Side-chain changes in a minibinder against the RdeA HPt domain

The target is the HPt domain of the phosphorelay intermediate protein RdeA from Dictyostelium discoideum.

Target sequence: EKEFTFELLDSYISSVEEHLPELLNSFEAKDLKGAVLHSHDIKGSSSYIGCEAVRYVSGKIEAYCKNDELEKAESFYPELKKEVEEVFKILSDFKKNW

Starting binder sequence: SSLLEELKAEYRPVVEKAKREIRKAKKRGDKAGELKWRRWALIEAFAILRANRSRIKSFRQYLSIAKNMFELAAEELKKVN

In silico complex, binder last:
């Protein structure tokens, strides 16, 4: 169903839009637990919707955070942001061309 | 046969189960159950896609296949209205 599909995609977008800036805030505050939480949520929702690019980068961030390597994890944030922007463009195009 | 047709074939039994469960829910007046099984069918489409993610070349192709599977479900589930 078109409406249900759009609700799922919009839910993914909203979730990533909530968690991505919170992940950045966690890095700035040196909040390791927050960084794990937010990267895990981005990874999980990306896996669910089939977005491998975002899932892979957020998974690396989560893994480094769990290994107590916050600075290394943070170094991948620019790549994560770029992949999210690309995926959002793909989702926007998909909805327009449905 | 194409990957799309293969995945649609894997999906048909899921849709047929949803149709049966919707018919049962209707007989007992369970409106929440009808909605639950309609949504379950769409969620299971993503489960099939995720299980086959490595065979799909791009996210754009992934979404295209998903759209086709949802259209199949929409057509079939109309028959139990």
């Amino acid at each position: 169903e078109k409406e249900f599909t759009f609700e799922l995609l919009d839910s993914y977008i909203s979730s990533v839009e909530e968690h991505l800036p919170e992940l950045l805030n966690s890095f700035e505050a040196k909040d390791l637990k927050g960084a794990v939480l937010h990267s895990h949520d981005i990874k999980g929702s990306s896996s669910y919707i089939g977005c491998e690019a975002v899932r892979y980068v957020s998974g690396k961030i989560e893994a480094y955070c769990k290994n107590d390597e916050l600075e290394k994890a943070e170094s991948f944030y620019p790549e994560l942001k770029k992949e999210v922007e690309e995926v959002f463009k793909i989702l926007s195009d998909f909805k327009k061309n449905w | 046969s194409s990957l799309l047709e293969e995945l649609k074939a894997e999906y048909r039994p899921v849709v047929e189960k949803a149709k049966r469960e919707i018919r049962k829910a209707k007989k007992r007046g369970d409106k929440a159950g009808e909605l639950k099984w309609r949504r379950w069918a769409l969620i299971e489409a993503f489960a099939i896609l995720r299980a086959n993610r490595s065979r799909i070349k791009s996210f754009r192709q992934y979404l295209s296949i998903a759209k086709n599977m949802f259209e199949l479900a929409a057509e079939e589930l109309k028959k139990v209205n």

Every structure and effect described here rests on computed predictions rather than measurement.

The first variant makes two changes in the binder's third helix, Y62M and E71D. Y62 lies against the target's I49 and G50, while E71 grazes its W98. Predicted affinity falls, and the starting design is kept. M62 reaches G50 but not I49, D71 has no steady partner, and binder R60 loses its contact with target I90 and its salt bridge to D93. These losses may explain the decline, though neither change can be blamed alone.

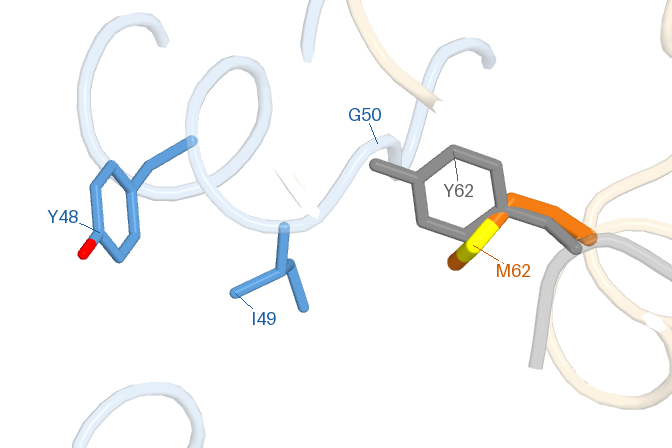
Y62M beside target Y48, I49 and G50, with the old side chain in gray, the new one in orange and target residues in blue. These views use one predicted model apiece and draw its polar contacts as dashes; the text goes by what most predictions agree on, which may be fewer bonds.

The next variant combines L42V and R53A in the second helix. L42 rests on target E1 and F4, and R53 hydrogen-bonds to the backbone of target G50 while leaning on E52. The pair is predicted to be tolerated, without a gain, and is not kept. Valine preserves the leucine's contacts, alanine gives up the arginine's, and binder R39 gains a salt bridge to target E7. Either R53 is dispensable here or its loss is offset.

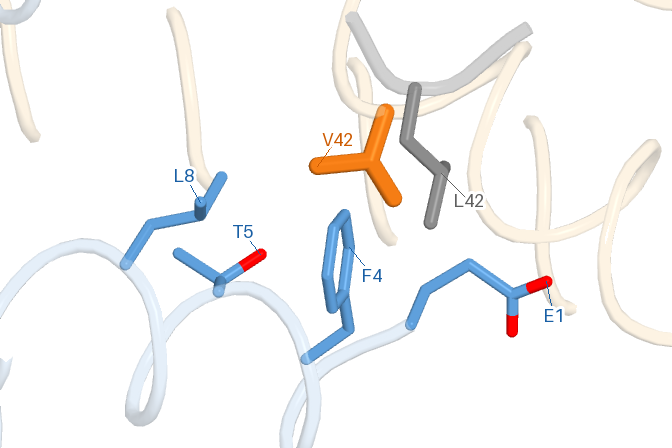
L42V with target E1, F4, T5 and L8.

L42K and I43Y alter neighboring positions, where the leucine meets target E1 and F4 and the isoleucine only brushes F4 and Y48. Predicted affinity is about the same, so the starting design stands. K42 retains the packing and adds a salt bridge to E1, and Y43 settles against F4 and Y48, but binder K67 leaves target F94. The added contacts may merely balance that loss.

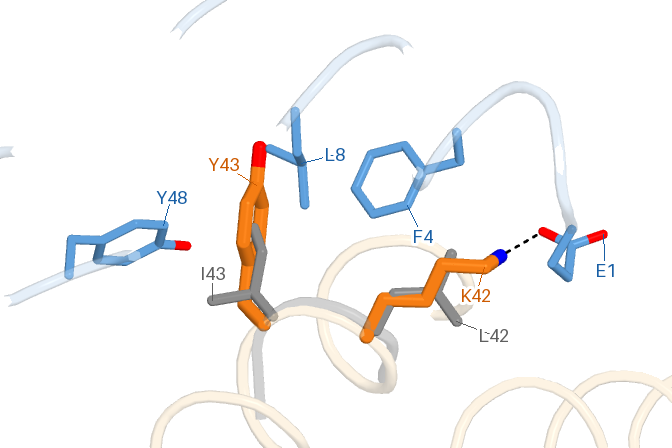
L42K and I43Y with target E1, F4, L8 and Y48.

Another variant pairs R53N with F59M. R53 contacts target G50 and E52, while F59, in the third helix, sits in a largely nonpolar patch formed by target I49, G50, C51, I90 and L91. The predicted effect is strongly negative, and the variant is dropped. No reliable binding arrangement emerges, so new contacts cannot be assigned. Since an earlier variant tolerates losing R53, removal of the aromatic ring is the likelier cause, although it is not tested alone.

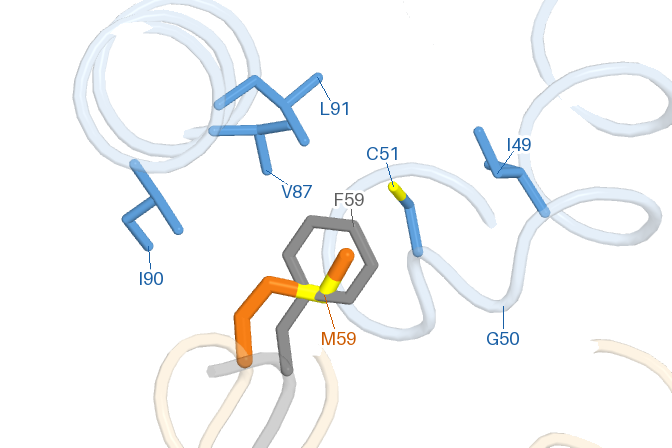
F59M with target I49, G50, C51, V87, I90 and L91.

K67Y replaces a third-helix lysine that lies along target F94 and W98. The predicted effect is neutral, and the lysine stays. The binder is modelled in a different pose, with Y67 against target L8 and Y48. The comparison is therefore between two arrangements, and says little about how tyrosine would suit the original site.

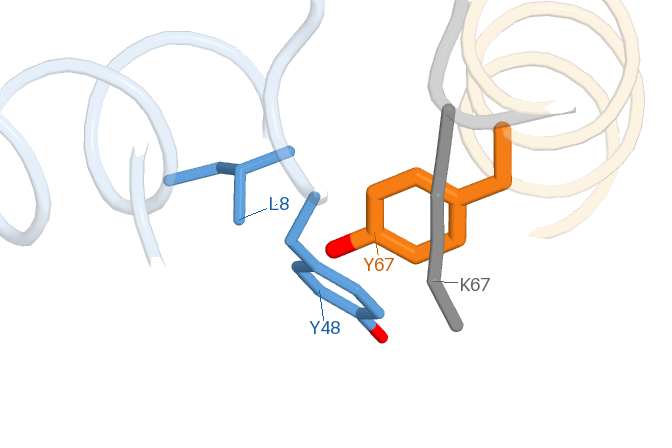
K67Y with target L8 and Y48, the old binder superimposed on the new pose.

Y62S puts a small polar side chain in place of the ring that covers target I49 and G50. Predicted affinity holds steady, and the change is not carried forward. S62 hardly reaches G50. Elsewhere, binder R38 forms a salt bridge with target E1, and binder R50 trades packing on target Y48 for a hydrogen bond to S47. The ring appears dispensable, perhaps because these polar contacts compensate.

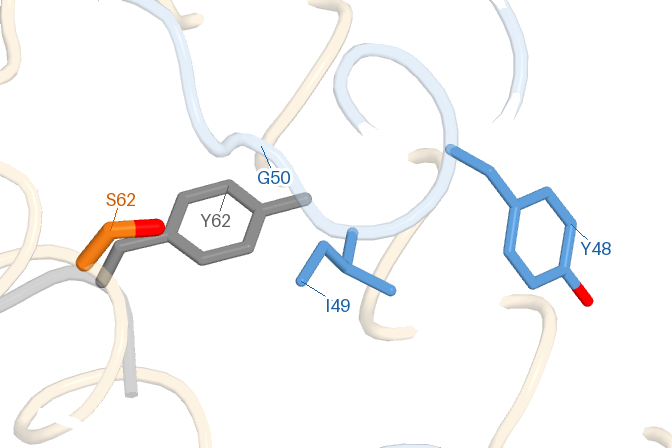
Y62S with target Y48, I49 and G50.

L42R, R50W and F59D are made together. L42 touches target E1 and F4, R50 in the second helix lies on target Y48, and F59 occupies the nonpolar patch. The combination is predicted to be severely damaging and is set aside. The binder can no longer be placed with confidence. Burying a charged aspartate among hydrocarbon side chains is generally costly, which makes F59D a plausible cause, but the other changes may contribute.

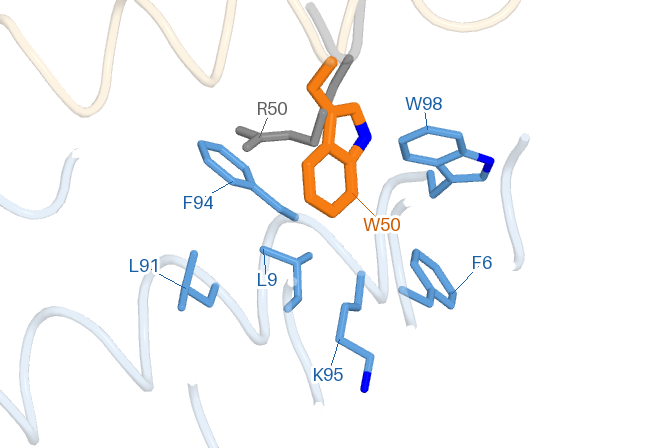
R50W with target F6, L9, L91, F94, K95 and W98, the old binder overlaid on the new pose.

F70V and A74T lie farther along the third helix. F70 contacts target T5, and A74 has no consistent partner. Predicted affinity rises sharply, making this the best design so far. V70 fits against target E1 and W98, while T74 just reaches E1. The second helix also gains contacts: R38 forms a salt bridge to target E1, F46 meets target T5, and R53 packs against target G50. A smaller residue at 70 may let both helices seat better, though its share cannot be separated from that of T74.

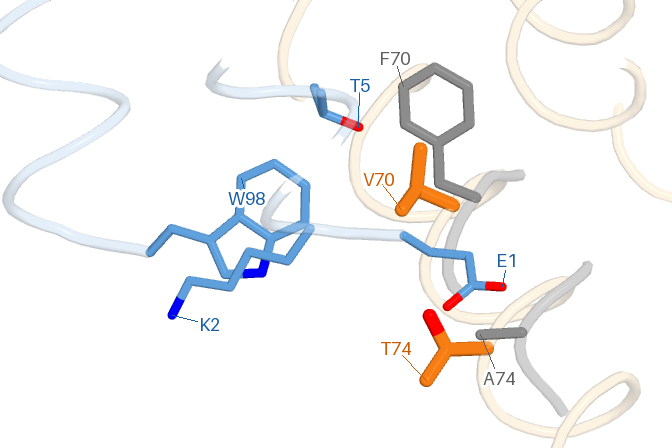
F70V and A74T with target E1, K2, T5 and W98.

On this new background come Y62F, K67V and T74N. Y62 covers target I49 and G50, K67 runs along F94 and W98, and T74 lightly touches E1. Predicted affinity falls steeply, and none of the changes is kept. With no dependable pose, contacts cannot explain the result. Because position 62 accepts serine in the starting design, suspicion leans toward the other changes; valine, for instance, lacks the reach of lysine.

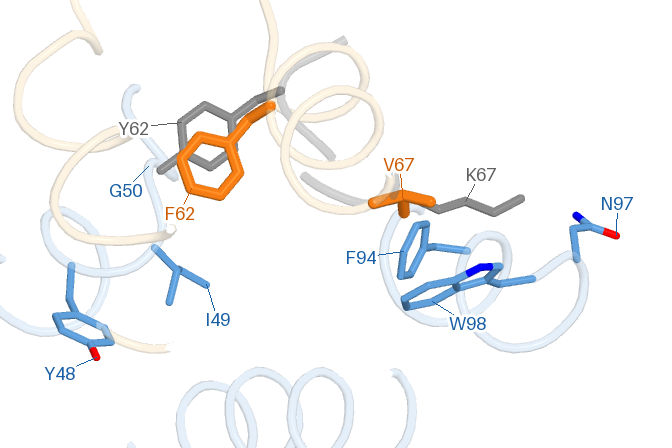
Y62F and K67V with target Y48, I49, G50, F94, N97 and W98.

L77K changes a leucine near the end of the third helix that only skims target E1. It is predicted to be tolerated but no better, and is not adopted. K77 makes no lasting contact. Binder R38 gains packing on target E1 and F4, and binder T74 on E1, while binder F46 loses target T5. Position 77 seems too peripheral to matter much.

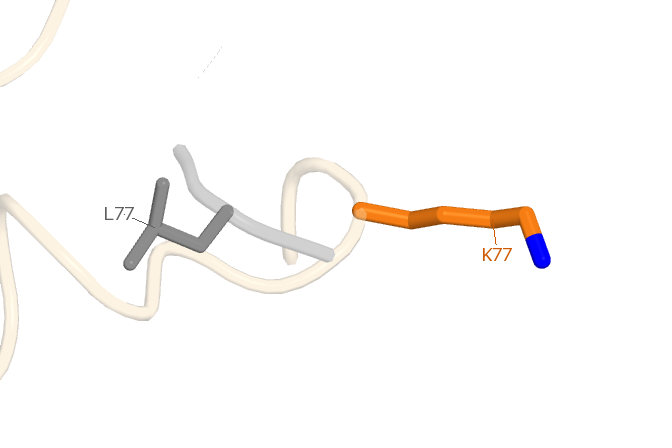
L77K with the old binder superimposed on the new pose and no target residue near enough to draw.

R53E and T74K replace an arginine that contacts target G50 and E52 and a threonine at the fringe of target E1. The predicted effect is large and negative, leaving the best design so far unchanged. E53 now sits near the like-charged E52. K74 packs against E1 and binder E71 hydrogen-bonds to target W98, but the salt bridges from binder R38 to target E1 and from binder R60 to target D93 disappear. Repulsion at 53 is a reasonable inference, with a possible contribution from K74.

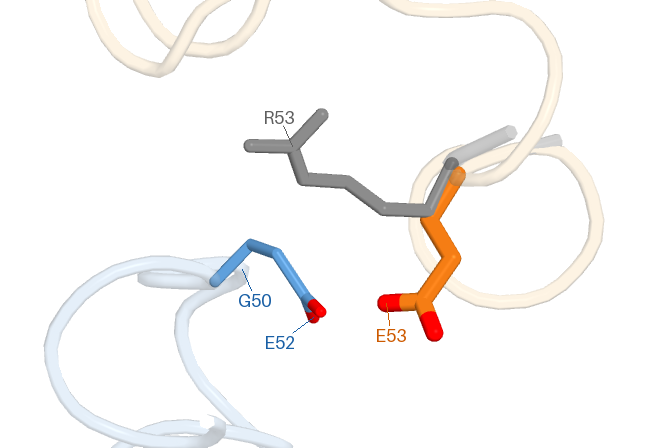
R53E with target G50 and E52.

L42V is now made alone, in a design where L42 rests only on target F4. The change is predicted to be highly advantageous and joins V70 and T74 in the best design so far. V42 contacts target E1, F4 and T5. Hydrogen bonds form from binder E71 to target W98 and from binder T74 to target E1, although binder R53 slips off E52. The compact side chain probably allows a closer fit. Its earlier neutral showing could reflect either the accompanying R53A or the bulky F70 then present.

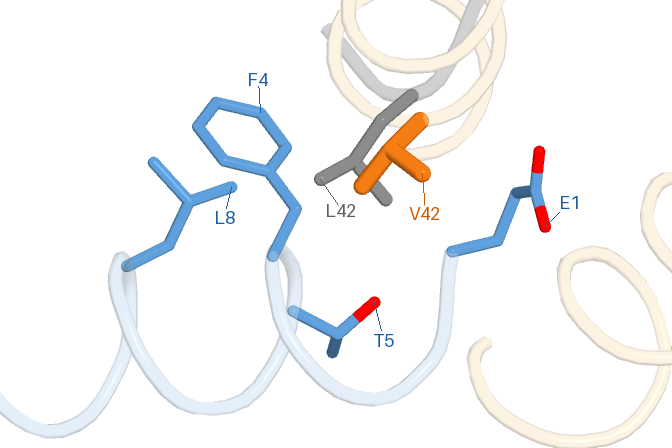
L42V with target E1, F4, T5 and L8.

R53I and S54D follow in the second helix. R53 packs against target G50 and hydrogen-bonds to its backbone, whereas S54 has no regular contact. Predicted affinity scarcely moves, and neither change is retained. I53 lies on target E52, and D54 remains unengaged. Binder L35 takes up target F4 as binder I43 leaves it, binder R38 gains packing on target E1 and a salt bridge to E3, and T74 loses its hydrogen bond. Again the arginine's backbone bond appears replaceable.

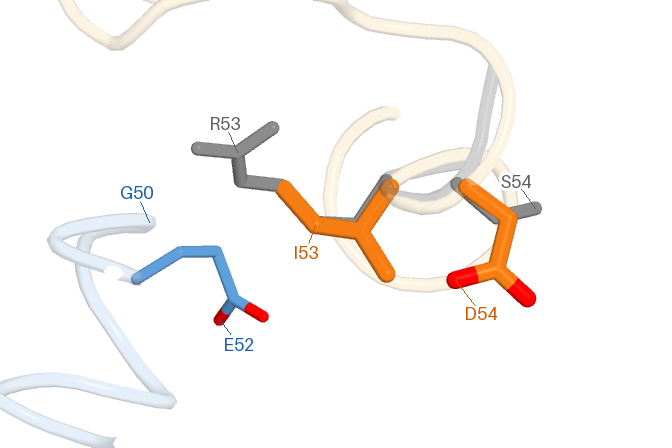
R53I and S54D with target G50 and E52.

Y62N, A66L and E71D all fall in the third helix. Y62 lies on target I49 and G50, A66 has no steady contact, and E71 hydrogen-bonds to target W98. Predicted affinity rises slightly, and the changes are kept. N62 only grazes the tyrosine's partners, L66 reaches target T5, and D71 preserves the bond to W98. Binder F46 gains target L9 and I49, binder R53 exchanges its G50 contacts for a salt bridge to target E52, and T74 loses its bond to E1. The added nonpolar packing may narrowly outweigh the losses, but no single change can be credited.

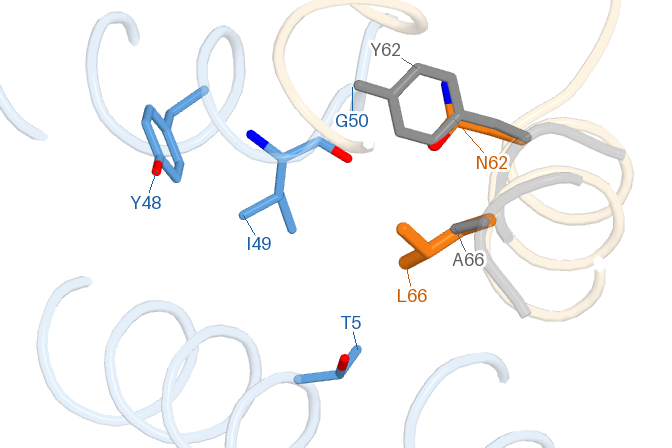
Y62N and A66L with target T5, Y48, I49 and G50.

This variant is the best design overall. It carries L42V, Y62N, A66L, F70V, E71D and A74T, with a confidently modelled interface and a predicted affinity far above that of the start.

Final binder sequence: SSLLEELKAEYRPVVEKAKREIRKAKKRGDKAGELKWRRWAVIEAFAILRANRSRIKSFRQNLSILKNMVDLATEELKKVN

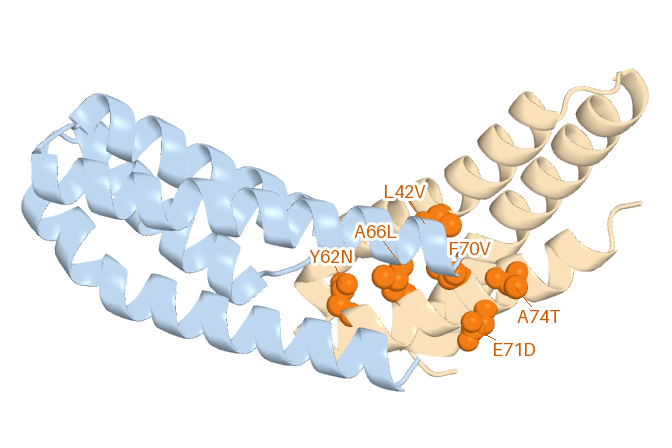
The whole final complex, with the target in pale blue, the binder in pale orange and side chains that differ from the start as orange spheres.

The predictions favor a binder that presents a largely nonpolar face across its second and third helices. F59 fills the target patch of I49, G50, C51, V87, I90 and L91, F46 spans target T5, L8, L9 and I49, and L63 covers target L91 and F94, although F46 and L63 are never varied. Near the target's N-terminus, compact side chains are preferred: valine at 42, whose benefit depends on context, and valine at 70 together with threonine at 74. Leucine at 66 adds packing on target T5 as part of a slightly favorable combination.

Around this core, the favored design sets R38 and R53 against the target's acidic E1 and E52, lays the long K67 along target F94 and W98, and offers W98 a hydrogen-bond acceptor at 71. Binder positions 62 and 77 allow some latitude, and 53 accepts alanine or isoleucine in the combinations tried. The predictions argue against replacing the ring at 59, placing a negative charge at 53, or shortening 67 to valine, with the reservation that each of these warnings comes from variants carrying more than one change.